# Mutating a minibinder against a nucleotidyltransferase domain

A tryptophan on a β-strand is the most distinctive residue of this site, lying among nonpolar side chains and proline-bearing loops. The target was a polymerase beta nucleotidyltransferase domain-containing protein from Desulfuromonadia, possibly a single domain of it, and the binder was a helical 90-residue minibinder. All structures and binding effects here were predicted by computation, not measured in a laboratory.

Target sequence: MIDISPKHLEEVRKILRQQLPHALIWAFGSRVTAKASEGSDLDLVVHSPDDEALPLGRAREAFRDSNLPFTVELLDWATIPEHFRHEILKNYVVIFPSEIPENLAG

Starting binder: MSEKEEIIEIAKELFRKYGSKFSENEKHMFYFIMTGVLAKLKGKGSKEEVIKFIEKRIKILEKQKESAPPKKQFPNLLEMLKEFLERLKQ

Here is the predicted structure of the unmutated complex.
Amino acid sequence: MIDISPKHLEEVRKILRQQLPHALIWAFGSRVTAKASEGSDLDLVVHSPDDEALPLGRAREAFRDSNLPFTVELLDWATIPEHFRHEILKNYVVIFPSEIPENLAG
Amino acid sequence: MSEKEEIIEIAKELFRKYGSKFSENEKHMFYFIMTGVLAKLKGKGSKEEVIKFIEKRIKILEKQKESAPPKKQFPNLLEMLKEFLERLKQ
Repeated sequence: MIDISPKHLEEVRKILRQQLPHALIWAFGSRVTAKASEGSDLDLVVHSPDDEALPLGRAREAFRDSNLPFTVELLDWATIPEHFRHEILKNYVVIFPSEIPENLAG
Repeated sequence: MSEKEEIIEIAKELFRKYGSKFSENEKHMFYFIMTGVLAKLKGKGSKEEVIKFIEKRIKILEKQKESAPPKKQFPNLLEMLKEFLERLKQ
């Protein structure tokens, strides 16, 4: 479970659909470990389909310009240290993509 | 039926077979992988490119399994993806 409201989670997902439509996004950190306060950051890590780093600047800008009541931190799975990957693997939630691709729904 | 349509129909069939067994993490991972499959098919992609993509995703999931607790592993999705490869290679 992730400790953010459904309304804020949907706003996060909306921005992700617009900016990183082909990415896999995991939440980790305090909002996943039940240690978050209302102002805690939302920590996200980004995976690309081909396991390569993605340009995150537009996504970061979109989150910064949003009305979310917390900072969204975006990390790139391809560039973070191995020991940090091991820590994330212990406790994360997949939050995006959240919908079946349209071609498979029909 | 075109090659694209055949691959999509196989994916739908496998989702019907395995999808009810998926954890929430497995559902999201499945959506991610299938978005990648559809992207390969939309461009200049071929069945061979889809096969290579799925093989890569299986290797990544198997490697992550070595470092992840059992709750964060993808057993049903891995089984589905392996069956998907078998059907694509027929």

Each variant was made from, and compared with, the running best, initially the starting binder. All mutations were in the binder.

## Y31R/L38F/S67G

Binder Tyr31, on helix 2, lay along the target's Pro97–Pro101 loop. Leu38 touched target Pro101 and Asn103, and Ser67, on helix 3, hydrogen-bonded to target His86. The variant was expected to be a much weaker binder and was dropped. No reliable bound structure emerged, so the effects of the new charge, added bulk and missing hydroxyl could not be separated.

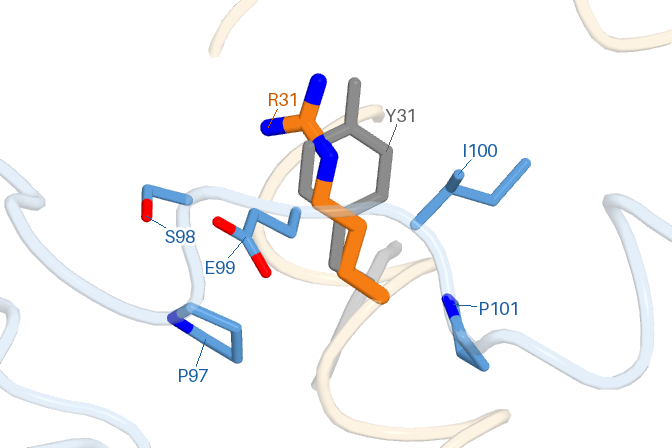
Y31R beside target Pro97–Pro101, with the old side chain gray, the new one orange and target residues blue. The close-ups each come from a single predicted structure, whose polar contacts are dashed; the discussion ignores those that don't recur across predictions.

## Y31W/R57Y/F74L

Binder Tyr31 covered the same target loop, Arg57 on helix 3 hydrogen-bonded to the backbone of target Pro49, and loop residue Phe74 grazed target Tyr92. A much weaker binder was expected, and the start remained the running best. Trp31 missed target Pro97, Tyr57 made only glancing contacts, and Leu74 changed little. The larger rings may have unseated the binder, since Lys56 also lost its hydrogen bond to target Asp50.

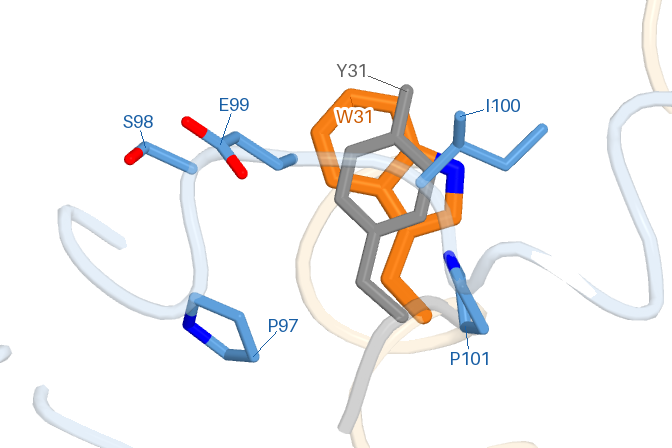
Y31W with target Pro97–Pro101.

## H28G/F53Y

Binder His28, on helix 2, touched target Val94 and Ser98 and hydrogen-bonded to the Pro97 backbone. Phe53, on helix 3, rested against target Pro49. This pair was expected to give a stronger binder and became the running best. Both new residues made only faint contact, but binder Met29 reached target Trp26, and Lys56 formed a salt bridge with target Asp51 as Lys40 lost one with Asp50. Removing the histidine may have let helix 2 settle more favorably.

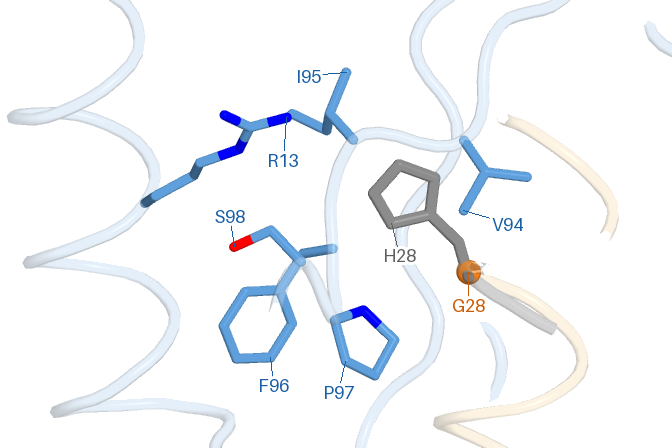
H28G with target Arg13 and Val94–Ser98.

## N25Q/F32N

Binder Asn25, on helix 2, hydrogen-bonded to the backbones of target Tyr92 and Val94. Phe32 nestled among target Ala23, Leu24, Ser48, Pro49 and Pro97. The variant was expected to be a far weaker binder and was discarded. Its placement on the target was uncertain. A small amide probably suited that largely nonpolar patch poorly, and the longer glutamine may have overshot its backbone partners.

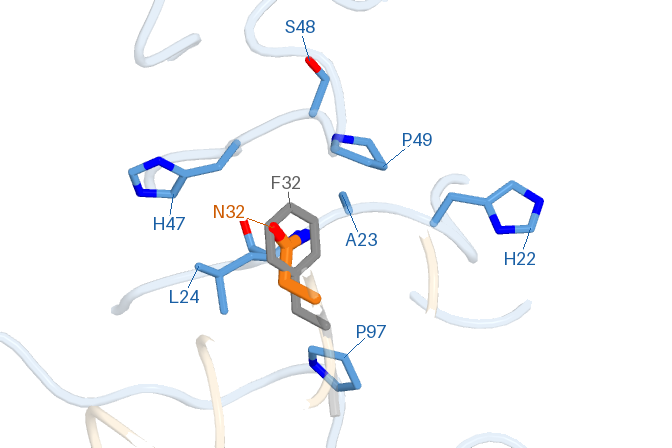
F32N with target His22–Leu24, His47–Pro49 and Pro97.

## K56T/I60L

On binder helix 3, Lys56 made a salt bridge with target Asp51, which Ile60 brushed. A much weaker binder was expected, so neither mutation was kept. Neither new residue held a lasting contact, and binder Met29 and Ser67 lost target Trp26 and His86, respectively. Threonine is short and uncharged, so losing the lysine beside this acidic loop was a plausible cause, though Leu60 may have contributed.

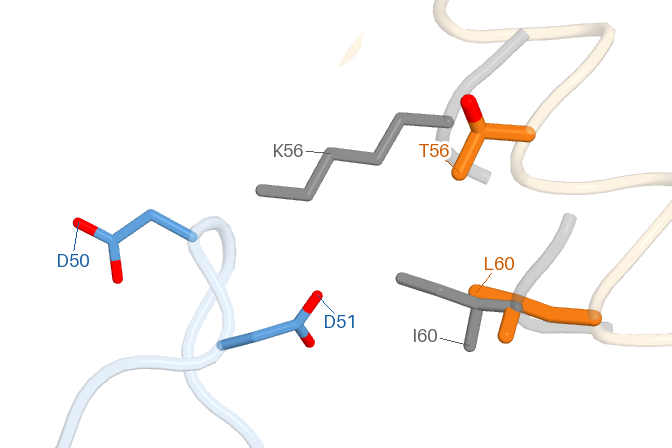
K56T and I60L near target Asp50 and Asp51.

## T35N/K72Q

Binder Thr35, on helix 2, grazed target Pro101, while loop residue Lys72 lay against target Tyr92 and hydrogen-bonded with it. The result was expected to be a stronger binder and took over as the running best. Asn35 lightly touched target Pro97 and Pro101, and Gln72 retained the packing and a hydrogen bond to the Tyr92 backbone. These small shifts did not explain the gain.

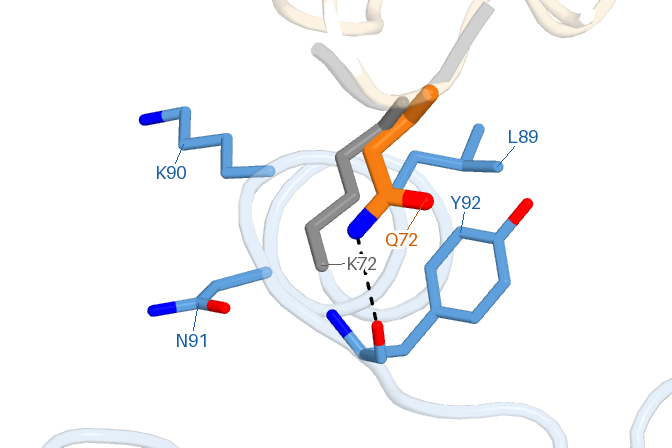
K72Q with target Leu89–Tyr92.

## F15A/Q72E

Binder Phe15, on helix 1, contacted target Ile100, and Gln72 hydrogen-bonded to the backbone of target Tyr92. The variant was expected to be a comparable binder, leaving the running best unchanged. Ala15 lost contact, and Glu72, whose carboxylate cannot donate a hydrogen bond, kept only its packing. Both lost interactions may have been dispensable, or offset by new packing of binder Met34 against target Pro101 and Ser67 against His86.

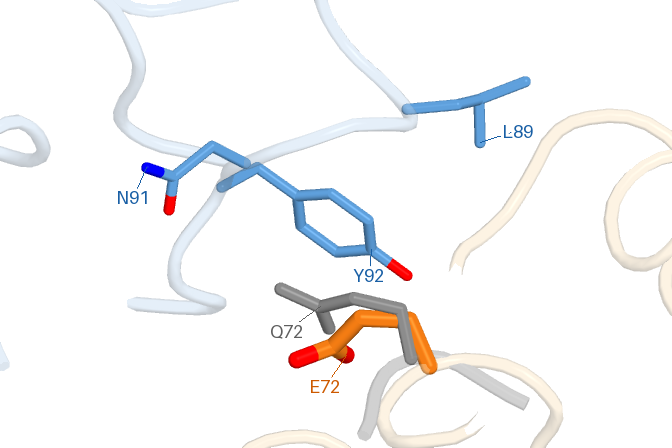
Q72E with target Leu89, Asn91 and Tyr92.

## I8L/N25H

Binder Ile8, on helix 1, skimmed target Asn103 and Leu104. Asn25 touched target Val93 and hydrogen-bonded to the Tyr92 and Val94 backbones. This variant was expected to be a far weaker binder and was set aside. Leu8 stayed peripheral. His25 bonded to Tyr92 but no longer to Val94, and binder Met29 and Gln64 lost target Trp26. A compact amide, able both to donate and accept hydrogen bonds, probably matched the strand edge better.

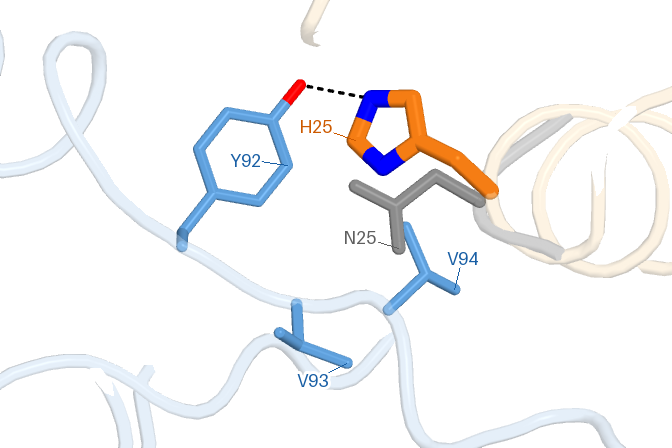
N25H with target Tyr92–Val94.

## M29Y/Y31F/I60P

Binder Met29, on helix 2, touched target Leu24 and Trp26, Tyr31 followed the target's Pro97–Pro101 loop, and Ile60 brushed target Asp51. A weaker binder was expected, and the mutations were dropped. Both new rings kept their predecessors' partners, but Pro60 lost contact, as did the Lys56 salt bridge and binder Gln64's packing with target Trp26. Proline lacks a backbone NH and may have distorted helix 3.

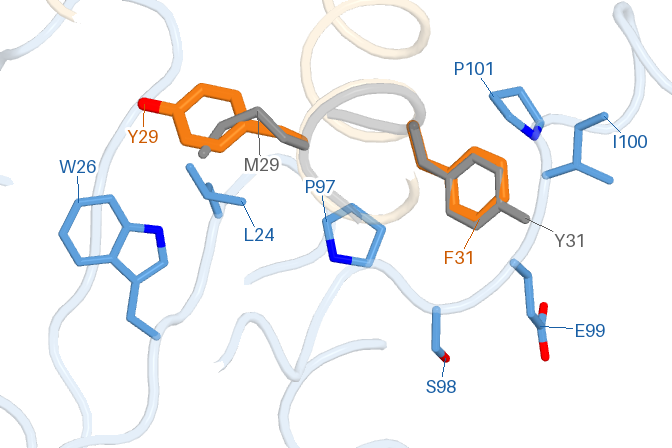
Y31F and M29Y with target Leu24, Trp26 and Pro97–Pro101.

## M29I/Y31M

Binder Met29 again started against target Leu24 and Trp26, and Tyr31 against target Pro97–Pro101. The pair was expected to give neither a stronger nor a weaker binder and was not adopted. Ile29 exchanged Trp26 for target Val94, while Met31 covered the whole loop segment. A flexible nonpolar chain could apparently stand in for the aromatic ring, at least alongside Ile29.

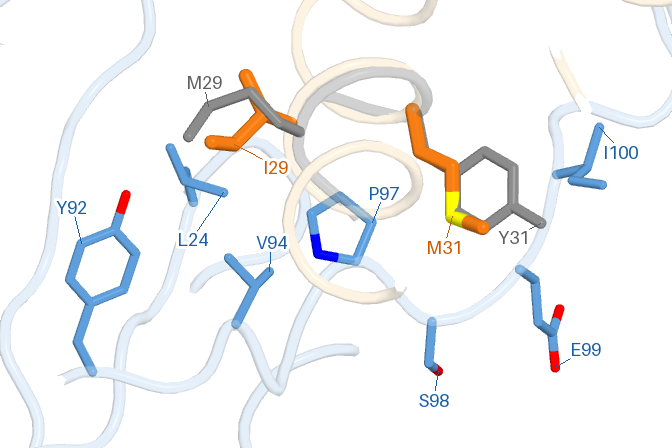
Y31M and M29I with target Leu24, Tyr92, Val94 and Pro97–Ile100.

## M29T/K44G/Y53F

Binder Met29 contacted target Leu24 and Trp26, loop residue Lys44 had no lasting target partner, and Tyr53 grazed target Pro49. The variant was expected to be a stronger binder and became the running best. Thr29 only brushed target Leu24 and Val94, and Gly44 made no steady contact. The restored Phe53 pressed against Pro49, binder Arg57 regained its hydrogen bond there, and Phe32 reached target His22. Less bulk at position 29 may have allowed closer seating, but no mutation was tested alone.

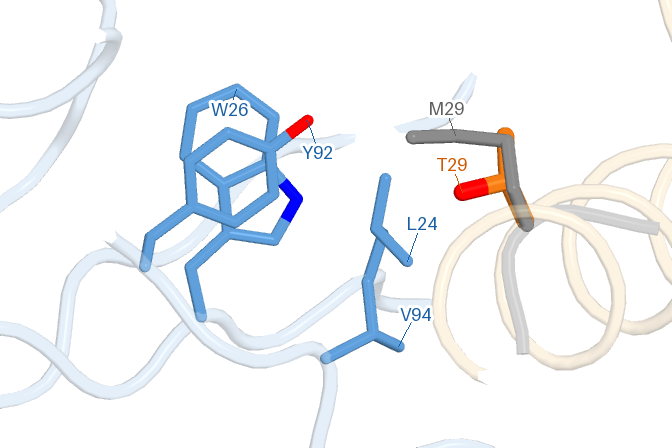
M29T with target Leu24, Trp26, Tyr92 and Val94.

## Y31H/M34H/R57E

Binder Tyr31 spanned target Pro97–Pro101, Met34 on helix 2 touched target Leu104, and Arg57 hydrogen-bonded to the target Pro49 backbone. A much weaker binder was expected, so the running best stood. His31 bonded to the backbone of target Glu99 but lost Ser98 and Ile100. His34 added target Pro101, while binder Leu38 lost its contacts. Glu57 gave up the hydrogen bond and may have been repelled by target Asp50 and Asp51.

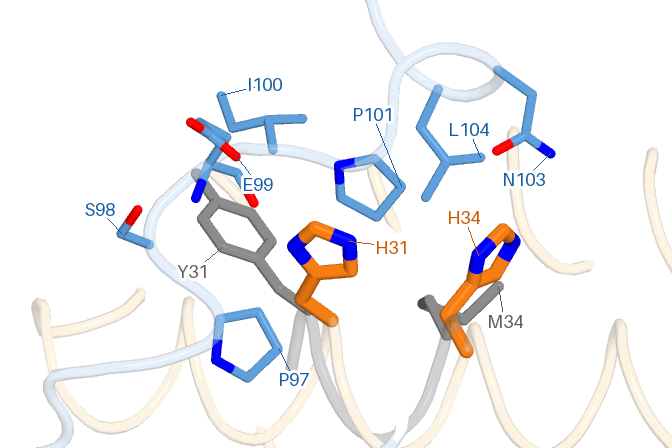
Y31H and M34H with target Pro97–Pro101, Asn103 and Leu104.

## L38A/S67N

Binder Leu38 lay against target Pro101 and Asn103, and Ser67 touched and hydrogen-bonded to target His86. The variant was expected to be a similar binder and was not carried forward. Ala38 just reached Asn103, while Asn67 preserved both interactions with His86. The leucine's packing seemed to matter little, and either small polar residue appeared to suit the histidine.

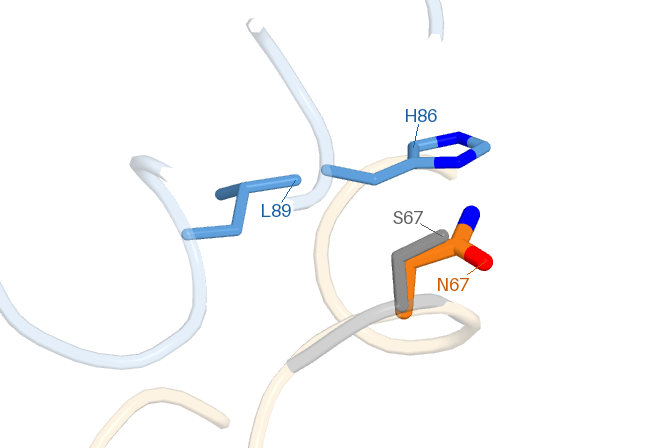
S67N with target His86 and Leu89.

## F32Y/N35V

Binder Phe32 sat among target His22–Leu24, Ser48, Pro49 and Pro97, while Asn35 skimmed target Pro97 and Pro101. This combination was expected to be a weaker binder and was dropped. Tyr32 kept its neighbors and added a hydrogen bond to the Ser48 backbone, and Val35 met target His22 and Pro101, but binder Phe53 lost Pro49. Accommodating the hydroxyl may have cost more than the new bond returned, although valine also favors helices only weakly.

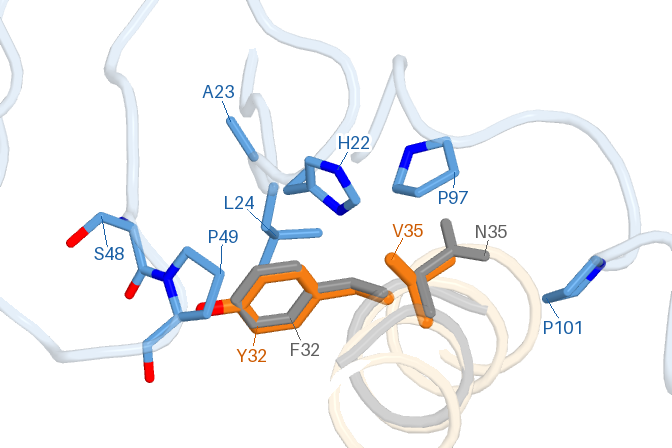
F32Y and N35V with target His22–Leu24, Ser48, Pro49, Pro97 and Pro101.

## F15L/M34Y

Binder Phe15 touched target Ile100, and Met34 touched target Leu104. An essentially equivalent binder was expected, and the running best stayed. Leu15 shifted to Leu104, and Tyr34 added target Pro101, while binder Leu38 lost Pro101 and Asn103. This edge of the site seemed to accept several packing arrangements.

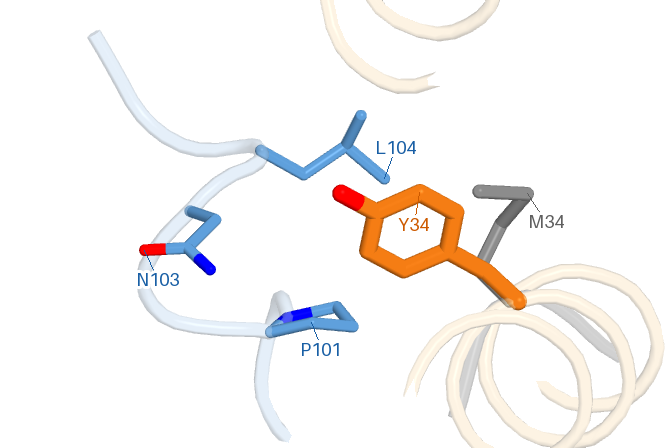
M34Y with target Pro101, Asn103 and Leu104.

## F32I/I60Q

Binder Phe32 bridged target His22–Leu24, Ser48, Pro49 and Pro97, and Ile60 grazed target Asp51. The variant was expected to be a far weaker binder and was discarded. Ile32 reached only Ala23, Leu24 and Pro97, and Gln60 stayed marginal. Binder Phe53 also lost target Pro49, and Gln64 lost target Trp26 and Leu89. The shorter, branched side chain probably could not span the patch as the ring had.

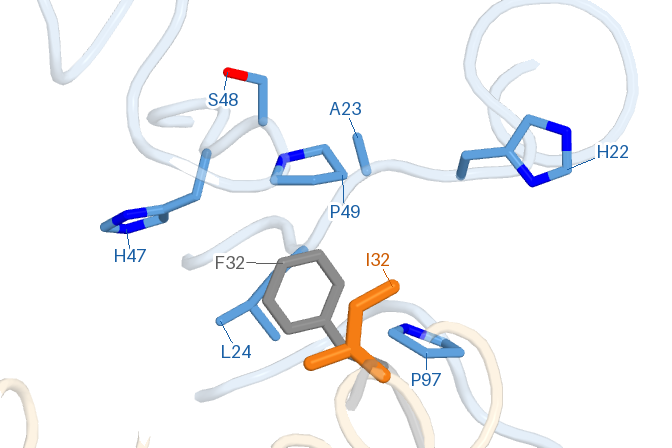
F32I with target His22–Leu24, His47–Pro49 and Pro97.

## What the target wants from a binder

The overall best carried H28G/M29T/T35N/K44G/K72Q, with position 53 back at phenylalanine. Its interface was predicted with confidence, and it was expected to be a much stronger binder than the start.

Final binder: MSEKEEIIEIAKELFRKYGSKFSENEKGTFYFIMNGVLAKLKGGGSKEEVIKFIEKRIKILEKQKESAPPKQQFPNLLEMLKEFLERLKQ

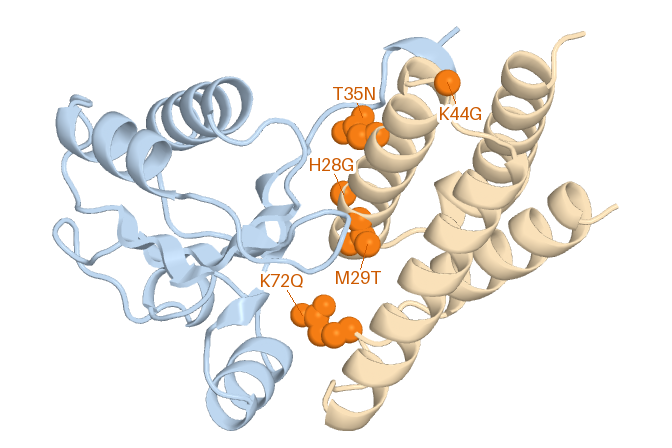
The final complex, with the target pale blue, the binder pale orange and side chains differing from the start as orange spheres.

Because mutations always came in groups, preferences at single positions remained inferences. The predictions favored an interface centered on binder helix 2: Phe32 in the patch around target Leu24, Pro49 and Pro97, Asn25 bonded to the Tyr92 and Val94 backbones, and tyrosine, or possibly methionine, at position 31 along the Pro97–Pro101 loop. Small residues at binder positions 28 and 29 accompanied gains despite making fewer contacts, as did Asn35 with Gln72.

On helix 3, the predictions favored Lys56 and Arg57 near the target's acidic Pro49–Asp51 loop, with Phe53 against Pro49 and serine or asparagine at position 67 facing target His86. Gln64 met target Trp26 and Leu89 but was never mutated. Binder positions 15, 34, 38 and 72 tolerated some changes.

The predictions argued against replacing binder Asn25 or Phe32, placing arginine, histidine or tryptophan at position 31, removing the positive charges at 56 and 57, or putting proline into helix 3. An added hydrogen bond did not by itself signal a stronger predicted binder.